Student: The target is human BolA-like protein 3: MAAWSPAAAAPLLRGIRGLPLHHRMFATQTEGELRVTQILKEKFPRATAIKVTDISGGCGAMYEIKIESEEFKEKRTVQQHQMVNQALKEEIKEMHGLRIFTSVPKR

The starting minibinder is: MSRARRRAIRVLRRYRRRALRAGERDLARFFLIAIRALRAGPSEPGQTFIFPEKEYESARSRRGRRYTFKLTIISESDDNIEIIEEQ

Folding the sequences together gives this model.
């Protein structure tokens, strides 16, 4: 990746003003989304699906997390969400909010 | 709308007003996102909104007013919503 691109790219990002909202459907994952995803993979190695979405427009301020793992089996929803909260306890300090969905894989 | 969901929305609105008074527009927007999600009804079963504890200052005087925001809303179903606030 080119050095200083985030700061130097600020004018280029404004060059996309006026684009239709559906262009955002092709956006790649942010670095924050990738980082949170990696942590969840490490903390839940048996997870079958992990989806992390920055719902703050890319600022990293609020994330929506959907995670499916056998590790949630036979646990109440509150316990499942507490496991996710604990796994991200350091990262949450940099967030304003988190929205969590958990599920257990079906056989 | 269930009584539990109405109560959760009222709590979120109170926190949003506090965030606006503190000048925290982004935080207030995130409370609004949660309000809108609850008003729309269950889009998916079982969701949790966590607003981690953070301190905010409203003034830059010798000892400005400090605001603490800590809130968790756990929705297992339309009728089963738990609200955890700062102690």
């Amino acid at each position: 990746m080119a050095a200083w691109s985030p700061a130097a790219a600020a004018p280029l990002l404004r060059g996309i003003r006026g684009l239709p909202l559906h262009h955002r459907m092709f956006a790649t994952q942010t670095e924050g989304e990738l980082r949170v995803t990696q942590i969840l993979k490490e903390k839940f190695p048996r997870a079958t699906a992990i989806k992390v979405t920055d719902i703050s427009g890319g600022c990293g301020a609020m994330y929506e997390i959907k995670i499916e793992s056998e590790e949630f089996k036979e646990k109440r929803t509150v316990q499942q969400h507490q496991m996710v909260n604990q796994a991200l306890k350091e990262e949450i300090k940099e967030m304003h909010g988190l929205r969590i969905f958990t599920s257990v894989p079906k056989r | 709308m269930s009584r539990a969901r109405r109560r959760a929305i009222r709590v979120l609105r109170r926190y949003r007003r506090r965030a606006l008074r503190a000048g925290e527009r982004d935080l207030a927007r995130f409370f609004l996102i949660a309000i809108r999600a609850l008003r729309a009804g269950p889009s998916e079963p079982g969701q949790t909104f966590i607003f981690p504890e953070k301190e905010y200052e409203s003034a830059r005087s010798r000892r400005g007013r400090r605001y603490t925001f800590k809130l968790t809303i756990i929705s297992e179903s339309d009728d089963n919503i738990e609200i955890i606030e700062e102690q």

All structures and effects on binding here are computed predictions, not measurements.

What does G46D do to the binder?

Tutor: G46 sits in a loop, grazing target T77, H81, I100 and F101. The mutant is predicted to bind better and becomes the parent, the design that further substitutions build on. Aspartate also makes only glancing contact, while the binder's second helix shifts its contacts toward target I55. Replacing a flexible glycine may steady the loop.

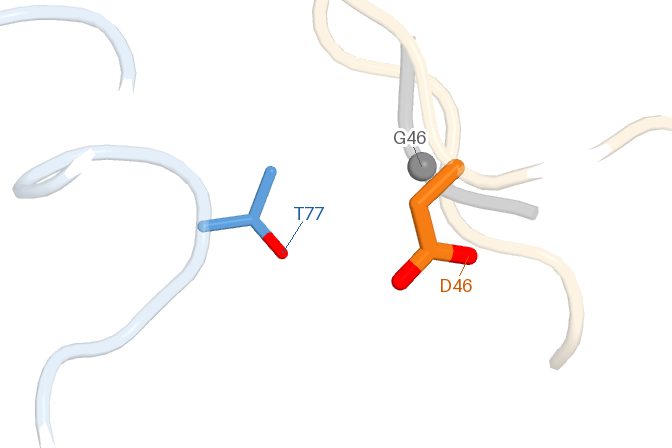
G46D beside target T77, with the old side chain gray, the new one orange and target residues blue. The close-ups each come from a single predicted structure, whose polar contacts are dashed; the text counts only contacts that most of the models share.

Student: What about L20I with K54R?

Tutor: L20, in the first helix, has no lasting target contact. K54, in the second strand, hydrogen-bonds to the backbone of target K93 and M95 and touches H96. The pair comes out behind, so the parent stays. I20 remains uninvolved, while R54 trades those backbone bonds for a bond to H96, possibly a poor exchange.

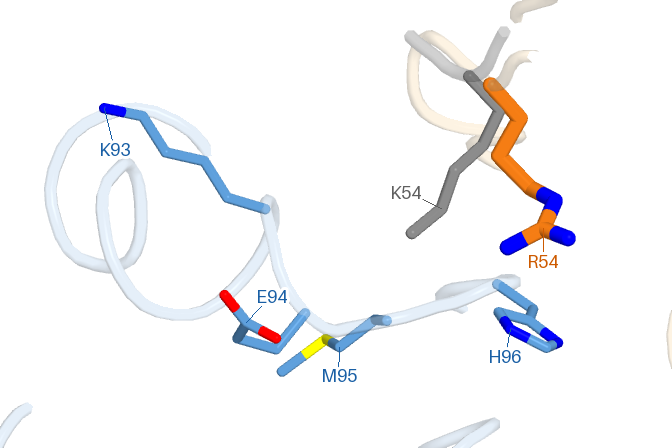
K54R with target K93, M95 and H96.

Student: And T48Y with P52N?

Tutor: T48, in the first strand, pairs its backbone with target I100 and lies against H81. Loop residue P52 rests on target I92 and H96. The predicted loss is large, and both substitutions are dropped. Y48 keeps the pairing and N52 bonds to the backbone of I92 and H96, but binder I50 loses target I100. Tyrosine may crowd the strand, or the loop may need proline's rigidity.

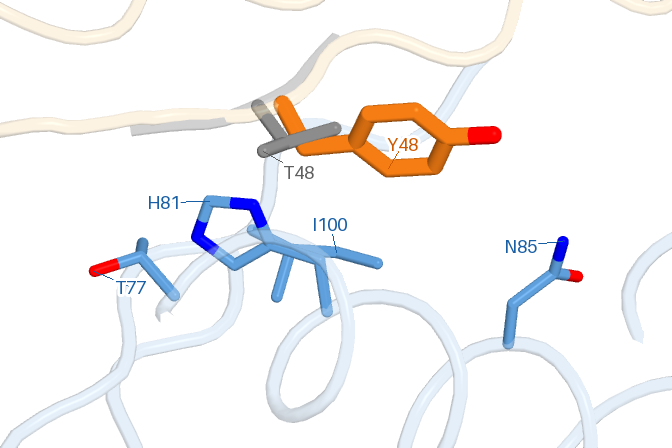
T48Y with target T77, H81, N85 and I100.

Student: How do D26K and F30T fare?

Tutor: Both are in the second helix. D26 brushes target M62 and H96, and F30 lies against target I55, M62 and G97 through R99. Predicted affinity is higher, making this the parent. K26 stays peripheral, T30 settles against target A61, M62 and H96, and binder L27 and I33 gain contacts. A smaller residue at 30 may let the helix seat better, though neither substitution is tested alone.

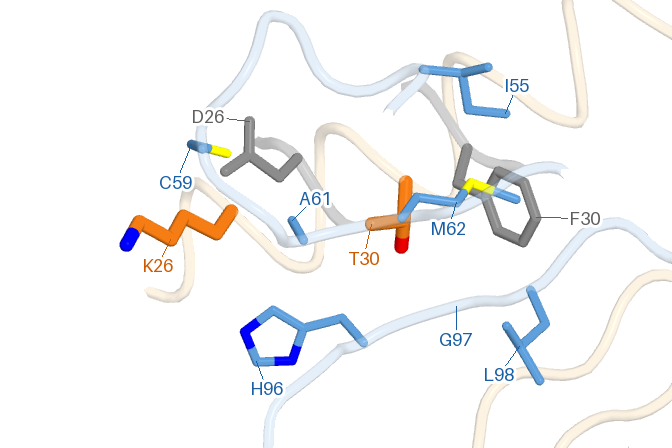
D26K and F30T with target I55, A61, M62 and H96.

Student: What happens with E24D?

Tutor: Loop residue E24 makes no persistent contact with the target. The mutant is predicted to bind worse and is set aside. The shorter aspartate only skims target H96, which does not explain the loss.

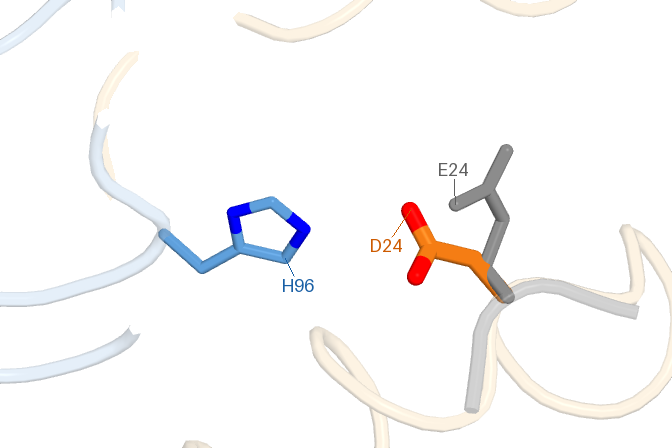
E24D near target H96.

Student: What about D46Y with K54R?

Tutor: In this parent, D46 hydrogen-bonds to target T77, and K54 to the backbone of target K93 and M95. The result is a predicted loss, so neither is kept. Y46 touches T77 without the bond, while R54 keeps its backbone bonds and also bonds to target H96. Binder T48 loses its bond to target H81, and binder I74 leaves target V78, which might outweigh the additions.

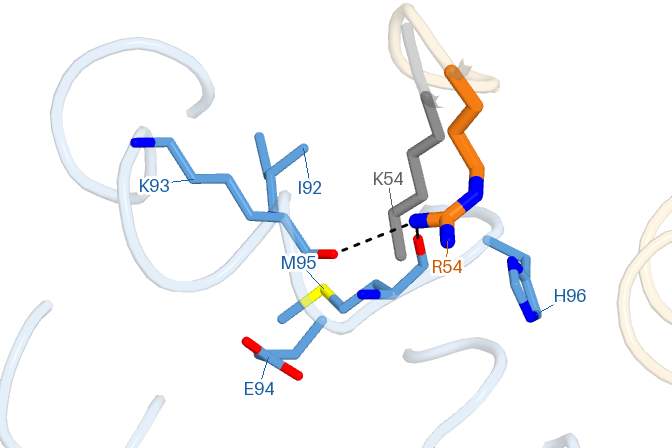
K54R with target I92 through H96.

Student: And I33Y with I50F?

Tutor: I33, in the second helix, contacts target I55, S56 and M62. I50, in the first strand, touches target N85 and I100 and pairs with the L98 backbone. Predicted binding is about the same, and the parent stands. Y33 bonds to target R99 and F50 reaches target I92, but binder T30 and F49 lose contacts, perhaps cancelling any benefit.

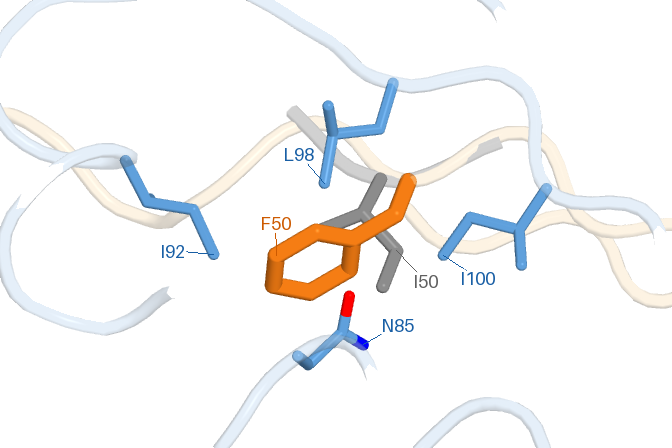
I50F with target N85, I92, L98 and I100.

Student: What do K26V and D46S do?

Tutor: K26 grazes target C59, A61 and H96, and D46 bonds to target T77. The mutant comes out level in the prediction and is not adopted. V26 rests against H96, while S46 gives up the T77 bond. Either these contacts matter little or their effects offset.

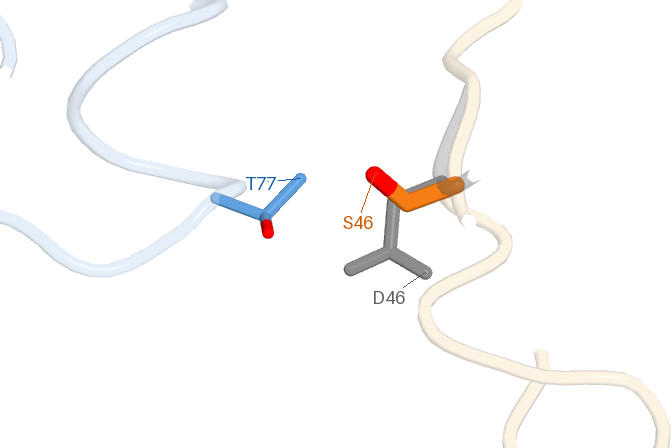
D46S beside target T77.

Student: How about A37Y with D46L?

Tutor: A37, in the second helix, just reaches target R99, and D46 has its bond to target T77. Predicted affinity is lower, so the parent is retained. Y37 lies against target I55 and R99, and L46 touches T77 without bonding. The ring may be too bulky, or leucine may suit this polar edge poorly.

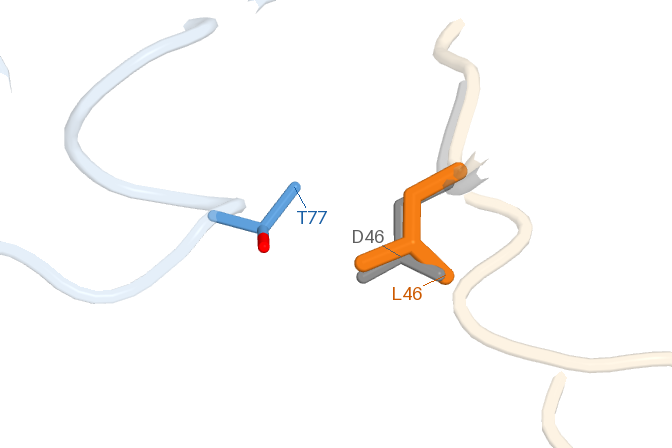
D46L beside target T77.

Student: And P52F with K54I?

Tutor: P52 sits against target I92 and H96, and K54 bonds to the backbone of target K93 and M95. This mutant is predicted to bind far worse and is discarded. F52 spreads over target I92 and M95 through L98, but I54, now touching H96, has no side-chain donor for those bonds. Both large losses replace P52, which suggests that proline matters without isolating it.

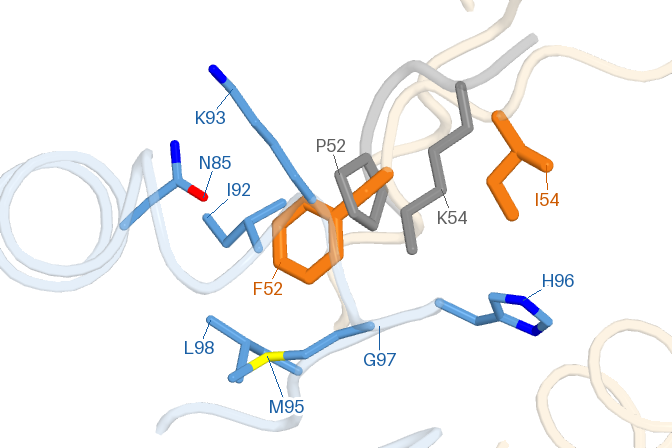
P52F and K54I with target I92, K93 and M95 through L98.

Student: What about Q47T with K54R?

Tutor: Q47, in the first strand, bonds to target R99 and touches F101, while K54 holds the backbone of target K93 and M95. There is a slight predicted gain, and both enter the parent. T47 keeps its contacts and adds a bond to the target's I100 backbone, and R54 bonds to target M95 and H96. Threonine favors strands and seems the likelier contributor, since the earlier K54R pairs fall behind.

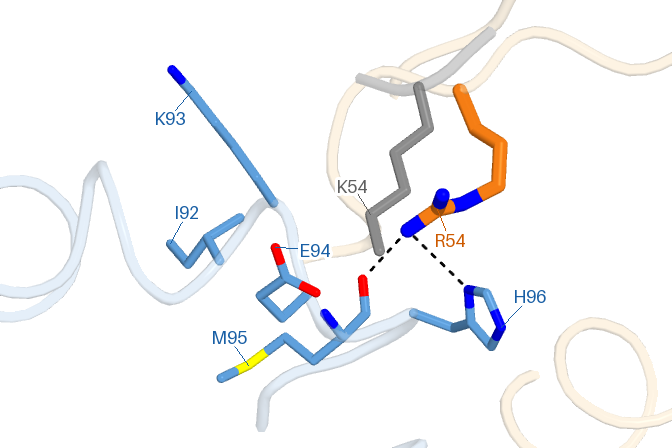
K54R with target I92 through H96.

Student: What does S75V do?

Tutor: S75, in the third strand, has no stable contact with the target. The mutant comes out ahead in the prediction and becomes the parent. Valine makes none either, so contacts offer no explanation. Its branched side chain may stabilize the binder's sheet.

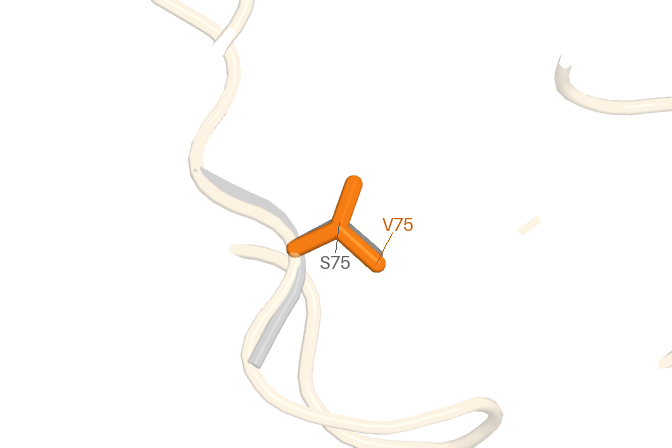
S75V, with no target residue near enough to draw.

Student: And D46Y alone?

Tutor: D46 now simply rests against target T77. Predicted affinity is essentially unchanged, so aspartate stays. Y46 also reaches target V78 and H81, while binder I74 loses V78, possibly an even trade. This hints that K54R contributes to the loss when paired with D46Y, although the parents differ.

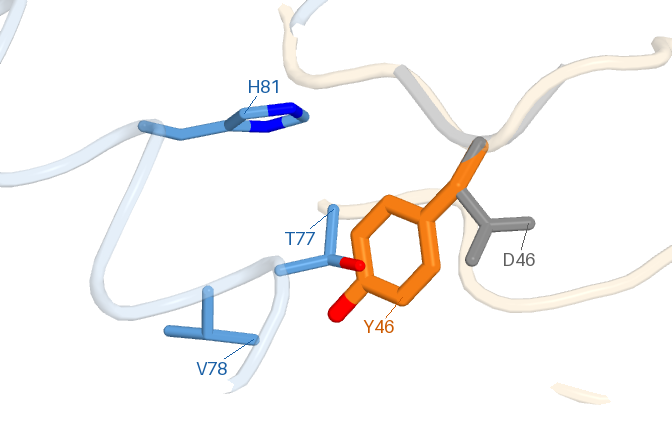
D46Y with target T77, V78 and H81.

Student: What about D46S alone?

Tutor: From the same contact between D46 and target T77, the prediction again shows no real change, and the parent remains. Serine only brushes the target. Since serine and tyrosine both serve, the gain from G46D plausibly reflects removing glycine more than adding charge.

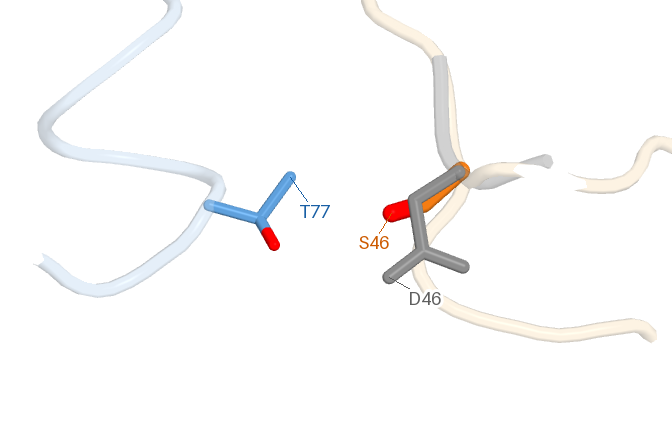
D46S beside target T77.

Student: How does I50F fare by itself?

Tutor: I50 touches target N85 and pairs with the L98 backbone. The mutant comes out slightly behind in the prediction, so isoleucine is kept. F50 preserves the pairing and adds side-chain contact with target I92 and L98, but binder T30 and R54 no longer rest against target H96. The larger ring may nudge the interface out of place.

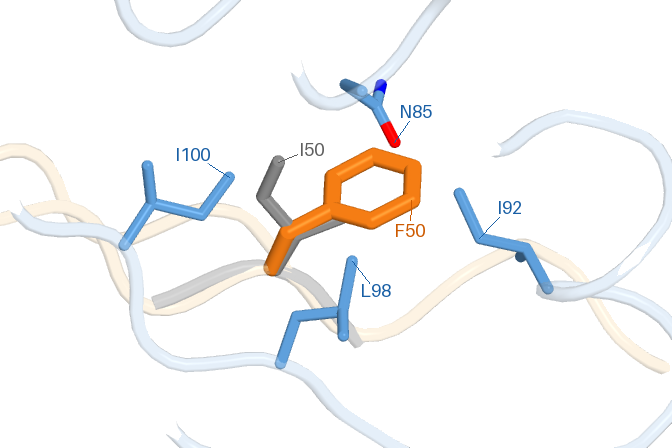
I50F with target N85, I92, L98 and I100.

Student: And K26Q with F49Y?

Tutor: K26 skims target C59, A61 and H96, and F49, in the first strand, lies against target M62 and R99. The pair is predicted to bind worse and is dropped. Q26 bonds to H96 and Y49 keeps the same neighbors, but binder T47 loses its bond to target I100. The added hydroxyl might disturb the strand, though Q26 could equally be responsible.

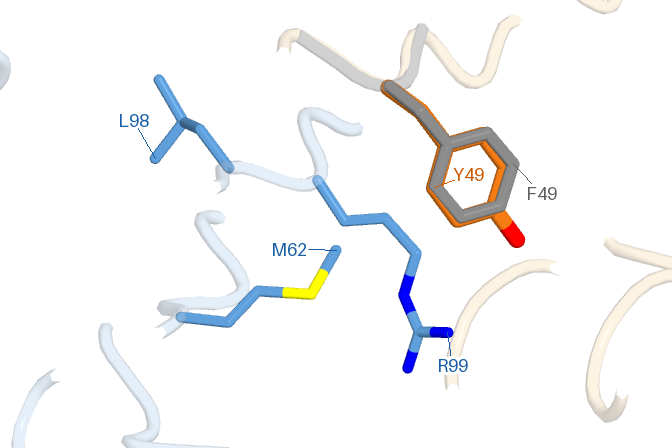
F49Y with target M62, L98 and R99.

Student: What about D46S with T47Q?

Tutor: D46 touches target T77, while T47 bonds to target R99 and the I100 backbone and contacts F101. A slight predicted loss leaves the parent in place. S46 still touches T77, but Q47 lacks the I100 bond. As D46S alone is neutral, losing threonine is the likely cause.

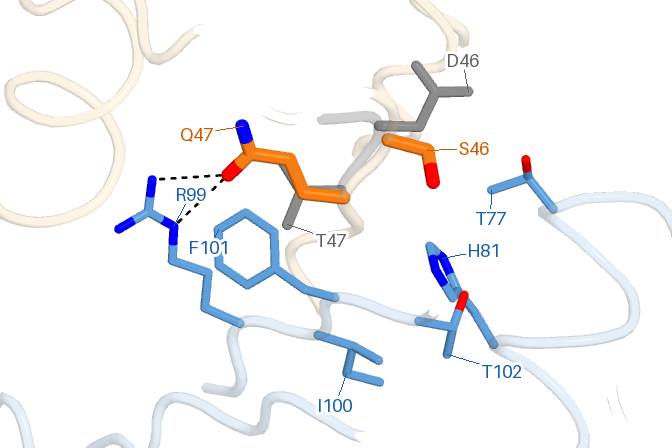
D46S and T47Q with target T77, R99, I100 and F101.

Student: Which design is best overall?

Tutor: The one carrying G46D, D26K, F30T, Q47T, K54R and S75V, which is predicted to bind far better than the start and has a confidently modelled interface: MSRARRRAIRVLRRYRRRALRAGERKLARTFLIAIRALRAGPSEPDTTFIFPEREYESARSRRGRRYTFKLTIIVESDDNIEIIEEQ

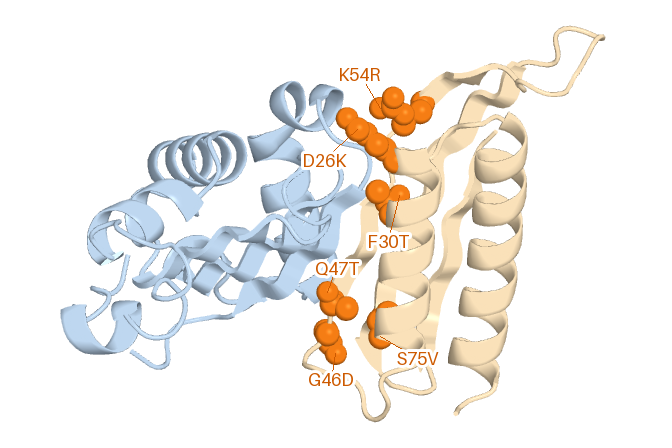
The final complex, with the target pale blue, the binder pale orange and side chains that differ from the start as orange spheres.

Student: So what does this target want from a binder?

Tutor: The predictions favor a binder strand that pairs with the target's own, through backbone bonds from binder T48 and I50 to target I100 and L98. Along it, they favor threonine at 47 for hydrogen bonds to target R99 and I100, phenylalanine at 49 against target M62 and R99, and isoleucine at 50, narrowly, over a larger ring. Proline at 52 and a long hydrogen-bond donor at 54 meet the target around I92 to H96, with no clear advantage for arginine over lysine.

In the binder's second helix, the favored arrangement is a small residue at 30 flanked by hydrophobic L27 and I33, covering target I55, M62 and H96. Binder position 46 accepts aspartate, serine or tyrosine, and strand-forming valine helps at 75 without touching the target.

The predictions argue against glycine at 46, aspartate at 24 and, most strongly, the pairs that replace P52 while enlarging T48 or making position 54 hydrophobic. Added bulk deserves caution too, because new aromatic rings here often gain contacts without any predicted gain in affinity.